The starting design was a nanobody of 121 residues, modelled against a largely helical surface of a winged helix DNA-binding domain-containing protein from Microbacteriaceae.

Target: MTLAPQHPRHRLDDLLQNAVRFSIMAALDRATTLGFREVRDAVEITDSALSKQVSALEAAGYLSVGKSFAGKMPRTSLTMTTEGRSAWRSHLAALREIAGIPD

Starting design: EVQLVESGGGLVKPGGSLRLSCAASGFTFSSGIMAWFRQAPGKEREFVSAIILGVYTFYVDSVKGRFTISRDNAKNSLYLQMNSLRAEDTAVYYCAAISLSGDSSGVPAYWGQGTLVTVSS

Predicted structure:
Amino acid sequence: MTLAPQHPRHRLDDLLQNAVRFSIMAALDRATTLGFREVRDAVEITDSALSKQVSALEAAGYLSVGKSFAGKMPRTSLTMTTEGRSAWRSHLAALREIAGIPD
Amino acid sequence: EVQLVESGGGLVKPGGSLRLSCAASGFTFSSGIMAWFRQAPGKEREFVSAIILGVYTFYVDSVKGRFTISRDNAKNSLYLQMNSLRAEDTAVYYCAAISLSGDSSGVPAYWGQGTLVTVSS
């Protein structure tokens, strides 16, 4: 049990400590929903690398994957969930406190 | 050991531009926070801008739209492009780094020695 305030680094989200997962959430923070290829290009990684990280974030409930078609072309979209946005904002708040960045 | 060396400060007229550089060693941008702070004479050091984990940027409201933080991973360098400079931007500008990868009870902030920016008519 915590008896006194802890250093803000203890409030960091372990999933979002990874730079790639952090970058994915940062992109979705700005747009909430983006296509898979848009996120891939913004984060500058391969399809397979993005797919792995999306699976981890989806499993944590931080984003959801939508499937649709534009004509015959399958489209995959990535959407930040309410839970994901909450986790993202908490993670950023801890980072801002560590860095001395004002709100 | 982390070392940070700022450069690019100088004297500029209002409305002018400067680019500050910070050469970093012993610190990887993708693993921590790089930031610019400034301190005007007789005032407390204040936050200017940060880049978190090499990708997510923040600015204090007074510099938004005028200042741009960026990085060059190949040179392990941080930059602050300052446009439309005002007299109120006169300060010593400091590069700062915070590693998130340590397991100690505190996360140290590393500071450079600063570079002076003077905005004067």

Residues are numbered sequentially along each chain, not by an antibody scheme. In the binder's CDR2, Ile52, Leu53, Val55 and Tyr56 gathered around target Phe22, while Phe58 lay against target Arg96 and Ile101. Ile33 of CDR1, with Ile98 and Leu100 of CDR3, covered the target helix bearing Leu95 and Ala99. Framework Phe47 met target Ile101 and Pro102, and the binder's Ser104 and Val107 reached target Arg9. All structures and changes in binding described here were computed, and none was measured.

## Mutant 1: Tyr58

Tyrosine in place of Phe58 ranked level with the starting design. The ring still lay against target Arg96 and Ile101, and the new hydroxyl formed hydrogen bonds to the backbone of target Pro102 and Asp103. Bonds to an exposed chain end may have offered little over bonds to water.

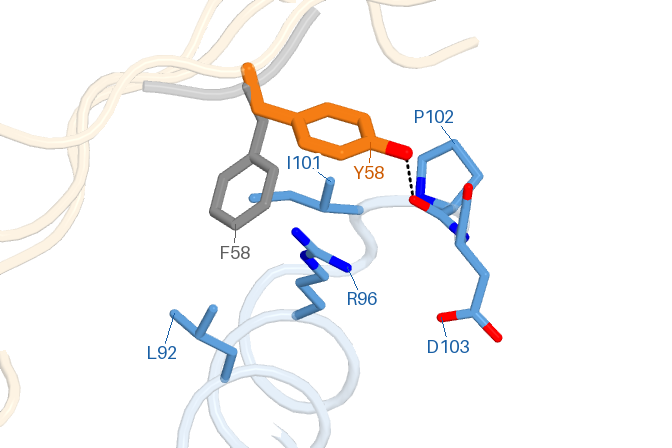
Tyrosine (orange) in place of Phe58 (gray), with target Leu92, Arg96, Ile101, Pro102 and Asp103 (blue). In every panel, a dashed line is a polar contact in that particular model; the discussion ignores those that don't recur across predictions.

## Mutant 2: Gln58

Glutamine in place of Phe58 also left the prediction essentially unchanged. A hydrogen bond to target Arg96 replaced the ring's packing, and binder Ala50 lost contact with target Ile101. The polar gain seemed roughly to offset the nonpolar loss, and the starting design remained the current lead.

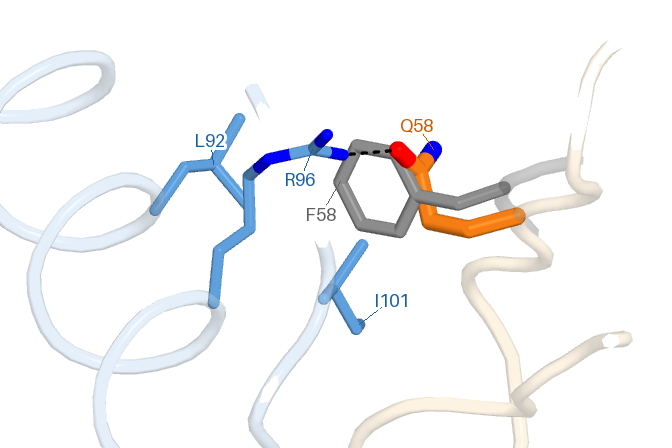
Glutamine in place of Phe58, with target Leu92, Arg96 and Ile101.

## Mutant 3: Ile58

Isoleucine in place of Phe58 came out far ahead in the prediction, and this mutant became the current lead. The side chain kept the same target partners, Arg96 and Ile101, while binder Ala50 and Val55 lost contact with target Ile101 and Ser23, respectively. These contacts did not explain the gain, although a compact, branched hydrophobe may have fitted more comfortably than a flat ring.

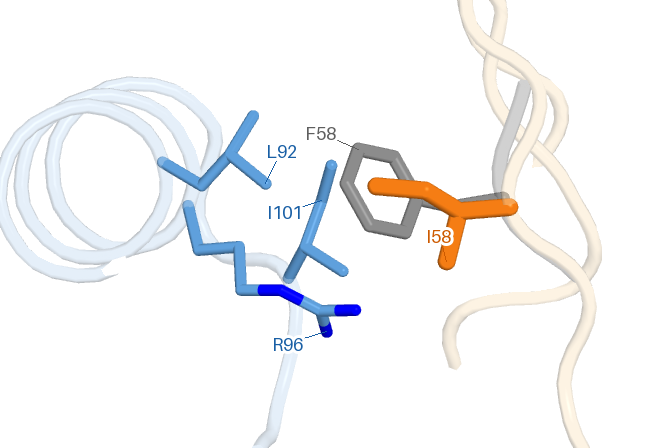
Isoleucine in place of Phe58, with target Leu92, Arg96 and Ile101.

## Mutant 4: Thr52 and Pro98

With threonine in place of Ile52 and proline in place of Ile98, the binder ranked far lower than the current lead. The isoleucines had rested on target Phe22 and Leu95, and on Ala99, respectively, but the mutant could not be placed reliably. Threonine may have removed needed hydrophobic surface, or proline may have distorted CDR3.

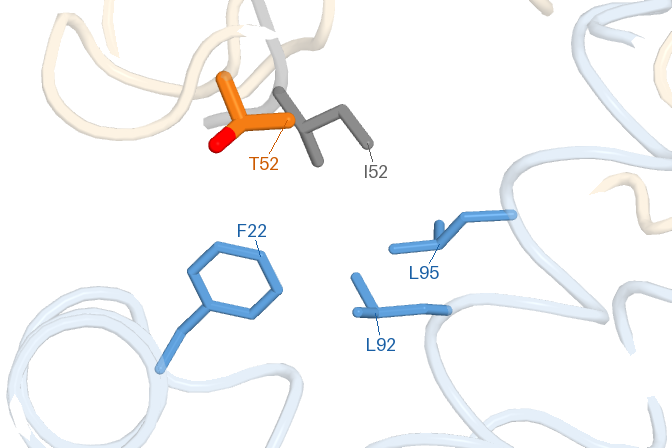
Threonine in place of Ile52, superposed on the earlier design's pose, with target Phe22, Leu92 and Leu95.

## Mutant 5: Ala56

Alanine in place of Tyr56 fell far behind in the prediction. The tyrosine had spanned target Phe22, Trp88 and Leu92, and without it no dependable binding arrangement emerged. A methyl group could hardly cover such a patch, which suggested that the large aromatic side chain served as an anchor.

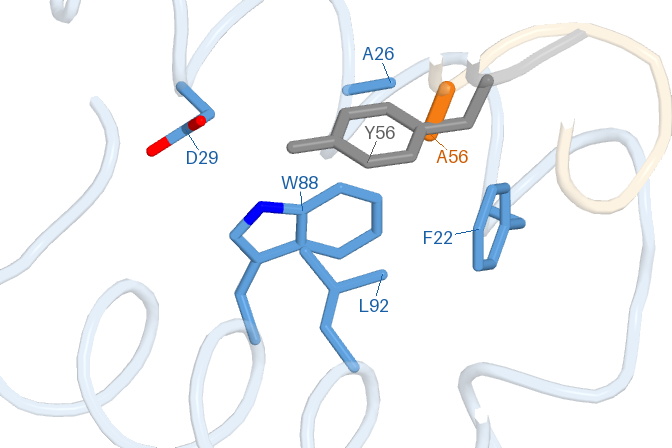
Alanine in place of Tyr56, with target Phe22, Ala26, Asp29, Trp88 and Leu92.

## Mutant 6: Arg100

Arginine in place of Leu100 likewise ranked far lower. Leucine had covered target Leu95 and Ile98, whereas the mutant's position on the target was uncertain. This aliphatic surface probably offered nothing to repay the cost of stripping water from a charged group.

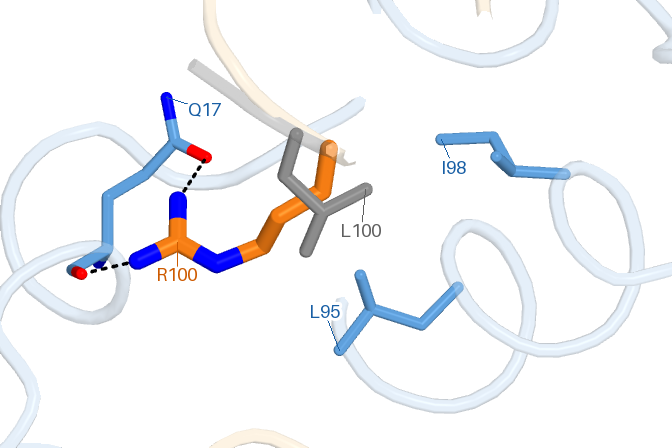
Arginine in place of Leu100, with target Gln17, Leu95 and Ile98.

## Mutant 7: Leu33 and His56

Leucine in place of Ile33, together with histidine in place of Tyr56, came out far behind. Leu33 kept contact with target Ala99 but lost Leu95. His56 still met target Phe22, Trp88 and Leu92, though with a smaller, more polar ring. Either mutation could have impaired the hydrophobic fit.

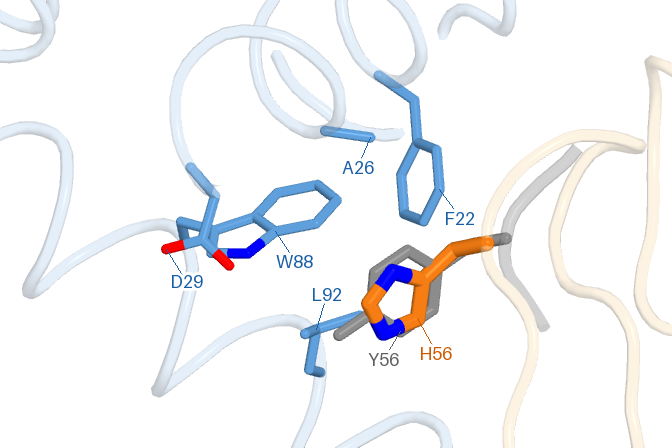
Histidine in place of Tyr56, with target Phe22, Ala26, Asp29, Trp88 and Leu92.

## Mutant 8: Phe58 and Ile107

The mutant with phenylalanine in place of Ile58 and isoleucine in place of Val107 ranked lower. Phe58 lay against target Arg96 and Ile101, and binder Ala50 regained contact with the latter. Ile107 only grazed target Ile98, whereas valine had pressed against both that residue and target Arg9. The decline agreed with the earlier preference for Ile58, but the share due to position 107 remained unresolved.

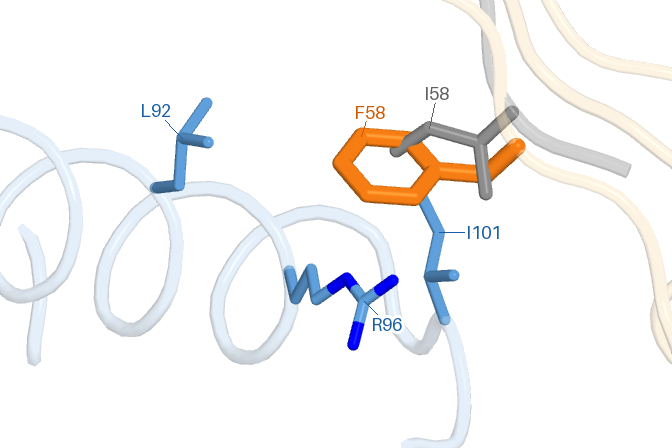
Phenylalanine in place of Ile58, with target Leu92, Arg96 and Ile101.

## Mutant 9: Tyr33

Tyrosine in place of Ile33 put the design far behind the current lead. Isoleucine had fitted against target Leu95 and Ala99, and the mutant yielded no trustworthy model of the complex. The space beside this helix was probably too tight for a phenol ring.

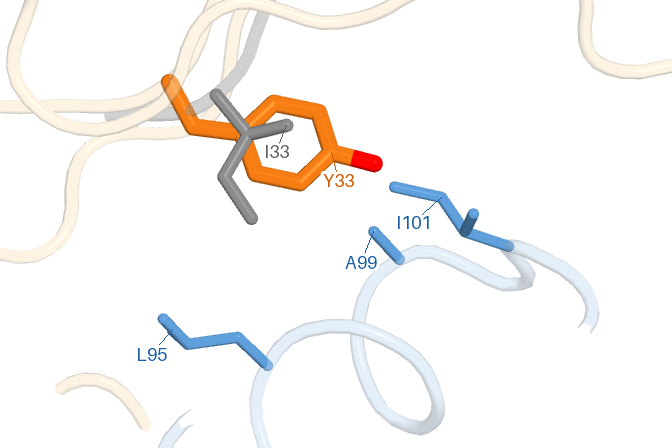
Tyrosine in place of Ile33, with target Leu95, Ala99 and Ile101.

## Mutant 10: Trp30

Tryptophan in place of Ser30 made no appreciable difference to the ranking and was not retained. Both residues merely brushed target Ala19, so the added bulk apparently found little to cover at the rim of the interface.

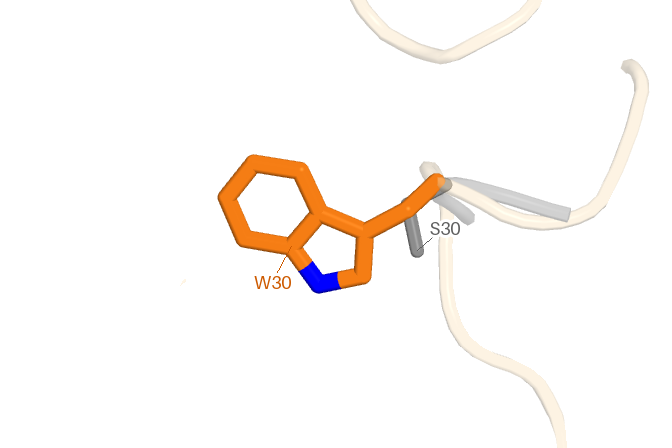
Tryptophan in place of Ser30, with no target residue near enough to be drawn.

## Mutant 11: Lys58 and Glu105

Lysine in place of Ile58, combined with glutamate in place of Ser105, ranked far lower. Close packing against target Arg96 and Ile101 gave way to glancing contacts, and Glu105 lost the serine's faint contact with target Arg9. Lost packing and repulsion between lysine and target Arg96 were plausible causes, although neither mutation was tested alone.

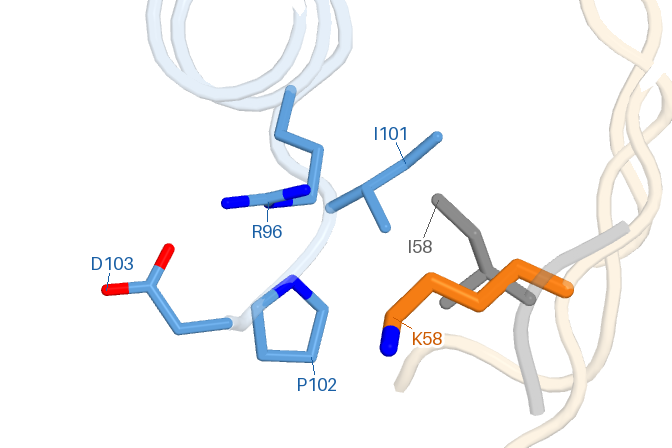
Lysine in place of Ile58, with target Arg96, Ile101, Pro102 and Asp103.

## Mutant 12: Val33

Valine in place of Ile33 came out behind in the prediction. Where isoleucine had sat firmly on target Leu95 and Ala99, valine only skimmed Ala99 and Ile101, and binder Val107 lost contact with target Ile98. Being one carbon smaller, valine apparently fell short of the helix. With the tyrosine result, this implied a narrow tolerance for size.

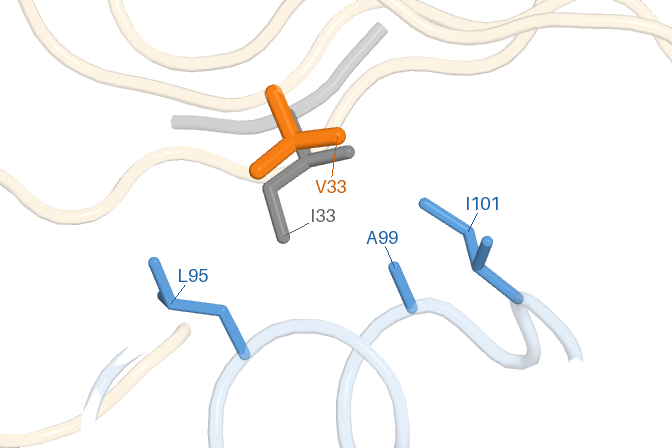
Valine in place of Ile33, with target Leu95, Ala99 and Ile101.

## Mutant 13: Phe30 and Met53

Phenylalanine in place of Ser30 and methionine in place of Leu53 together ranked higher, and both joined Ile58 in the current lead. Leucine had met only target Phe22, while the longer, flexible methionine also reached Gln17 and Ala19. Phe30 made no lasting contact with the target. The contacts thus pointed towards position 53, but the paired mutations could not establish this.

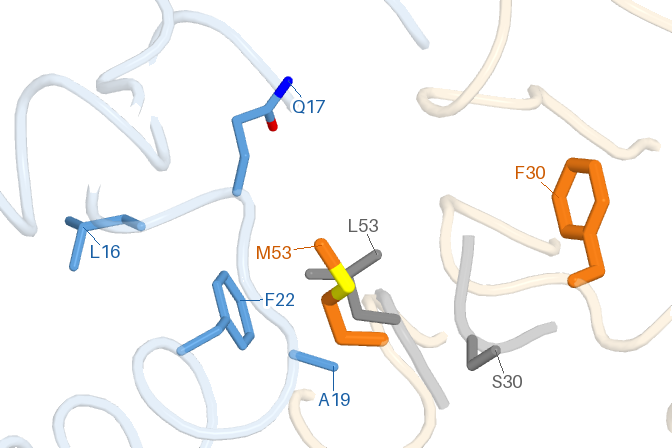
Methionine in place of Leu53 and phenylalanine in place of Ser30, with target Leu16, Gln17, Ala19 and Phe22.

## Mutant 14: Lys106

Lysine in place of Gly106 ranked on a par with the current lead and was set aside. Glycine had lightly touched target Arg9, and lysine found no consistent partner, presumably leaving its charge in solvent.

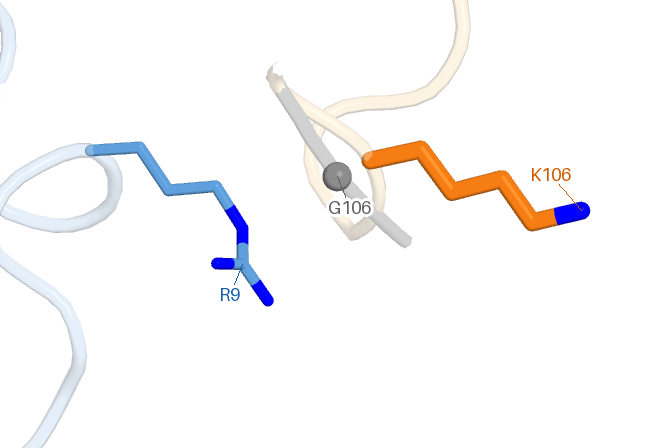
Lysine in place of Gly106, with target Arg9.

## Mutant 15: Glu104

With glutamate in place of Ser104, the ranking again held steady and the current lead stood. Serine's marginal contact with target Arg9 disappeared, and no salt bridge replaced it. An opposite charge in the vicinity was evidently not enough to secure a pairing.

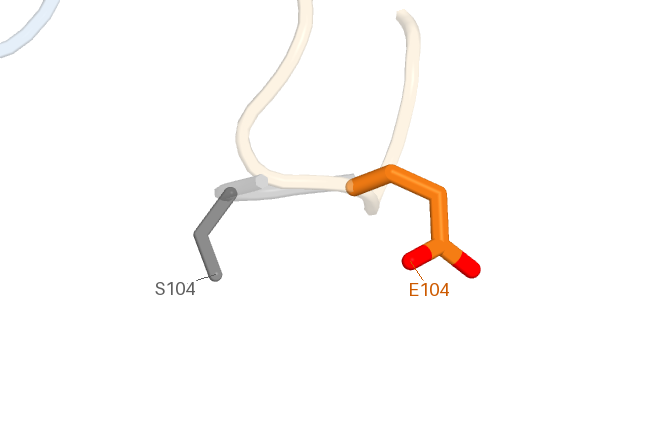
Glutamate in place of Ser104, with no target residue near enough to be drawn.

## Mutant 16: Asp58

Aspartate in place of Ile58 ranked lower. It formed a salt bridge with target Arg96 but gave up the packing against that residue and target Ile101, while binder Met53 lost target Gln17. The charge pair seemed to be worth less than the nonpolar fit of isoleucine.

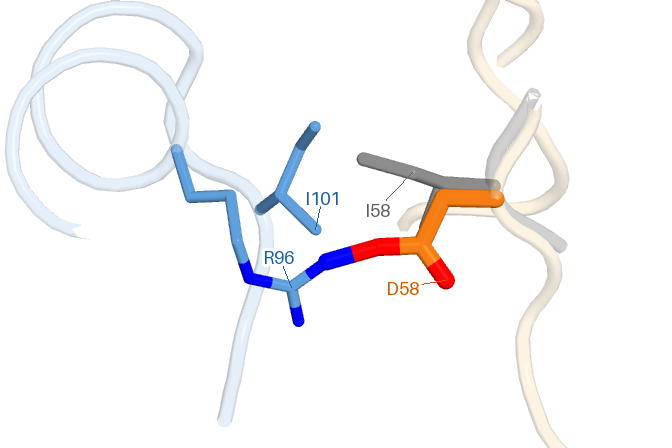
Aspartate in place of Ile58, with target Arg96 and Ile101.

## Mutant 17: Gly107

Glycine in place of Val107 came out ahead and was carried into the current lead. Valine's contacts with target Arg9 and Ile98 vanished, as did that between binder Met53 and target Gln17, but the binder's own Ile98 now settled against target Ile98. Removing the side chain may have freed CDR3 to sit better on the helix.

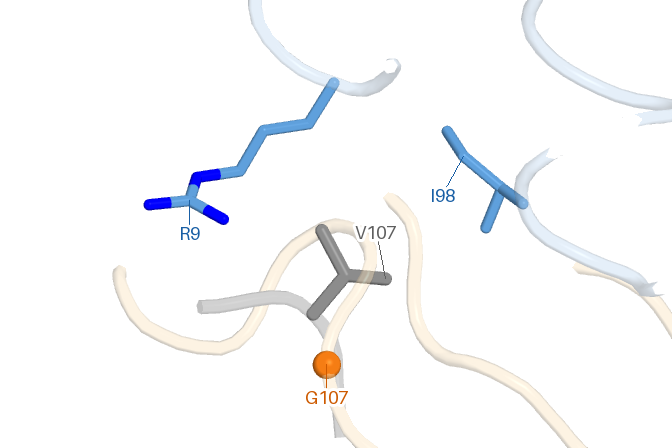
Glycine in place of Val107, with target Arg9 and Ile98.

## Mutant 18: Asn55 and Gln105

Asparagine in place of Val55, with glutamine in place of Ser105, fell far behind in the prediction. Asn55 and Gln105 formed hydrogen bonds to target Ser23 and Arg9, respectively, and binder Met53 regained target Gln17. However, valine's packing against target Phe22 was gone. That loss may have outweighed the polar gains, though the two mutations were not separated.

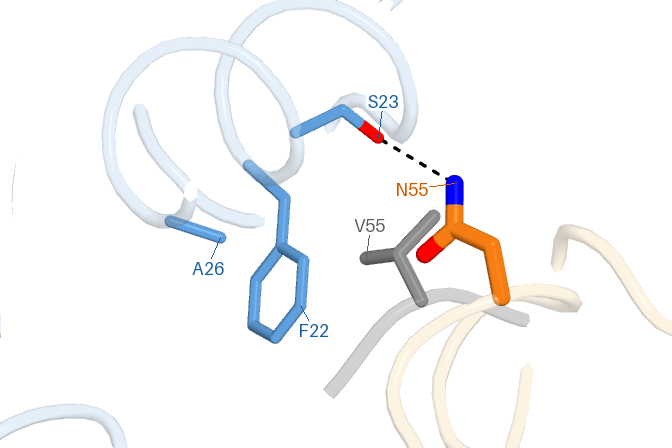
Asparagine in place of Val55, with target Phe22, Ser23 and Ala26.

## Mutant 19: Ser30 and Arg105

Serine in place of Phe30 and arginine in place of Ser105 ranked about even with the current lead, and neither was adopted. Position 30 stayed in slight contact with target Ala19. Arg105 exchanged faint contacts with target Arg9 and Gln17 for a salt bridge to Asp14. Unless opposing effects cancelled, neither the ring nor the bridge counted for much.

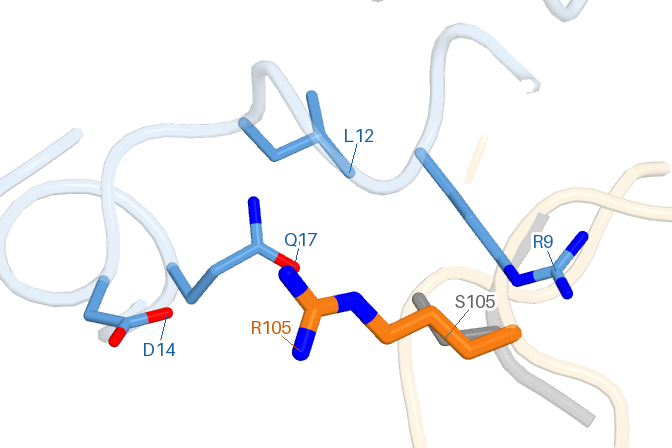
Arginine in place of Ser105, with target Arg9, Leu12, Asp14 and Gln17.

## The resulting design

The best design was mutant 17, which carried phenylalanine in place of Ser30, methionine in place of Leu53, isoleucine in place of Phe58 and glycine in place of Val107. It ranked far higher than the starting design, and its interface was predicted with confidence.

Final design: EVQLVESGGGLVKPGGSLRLSCAASGFTFFSGIMAWFRQAPGKEREFVSAIIMGVYTIYVDSVKGRFTISRDNAKNSLYLQMNSLRAEDTAVYYCAAISLSGDSSGGPAYWGQGTLVTVSS

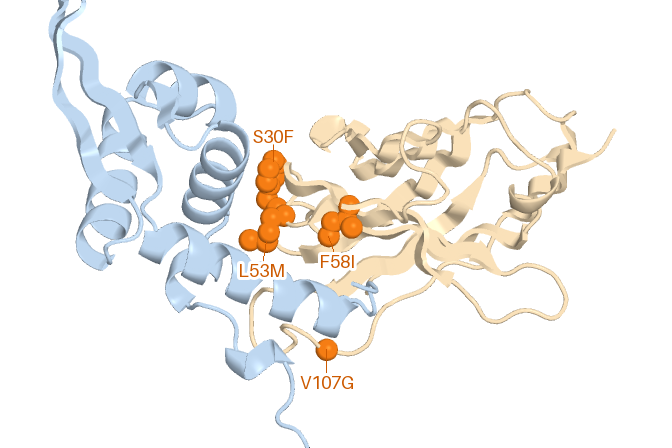
The final complex, with the target pale blue, the binder pale orange and the side chains that differ from the start as orange spheres.

Overall, the predictions favored closely fitted hydrophobic side chains. Around target Phe22, the binder presented Ile52, Met53 and Val55, with a large aromatic, Tyr56, extending to target Trp88 and Leu92. The helix bearing target Leu95, Ile98 and Ala99 was best served by the binder's aliphatic Ile33, Ile98 and Leu100, with glycine preferred to valine at position 107. Against target Arg96 and Ile101, isoleucine was the best residue tried at binder position 58, while framework Phe47 covered target Ile101 and Pro102.

The predictions disfavored shrinking or enlarging binder Ile33, truncating Tyr56 and placing a charge at position 58 or 100. Polar residues at 52 and 55 also appeared in mutants that ranked far lower, though only alongside other mutations. Binder positions 30 and 104 to 106 offered little evident benefit, and no mutant that added a hydrogen bond or salt bridge came out ahead. For this target, the predictions favored preserving the nonpolar core and refining its shape.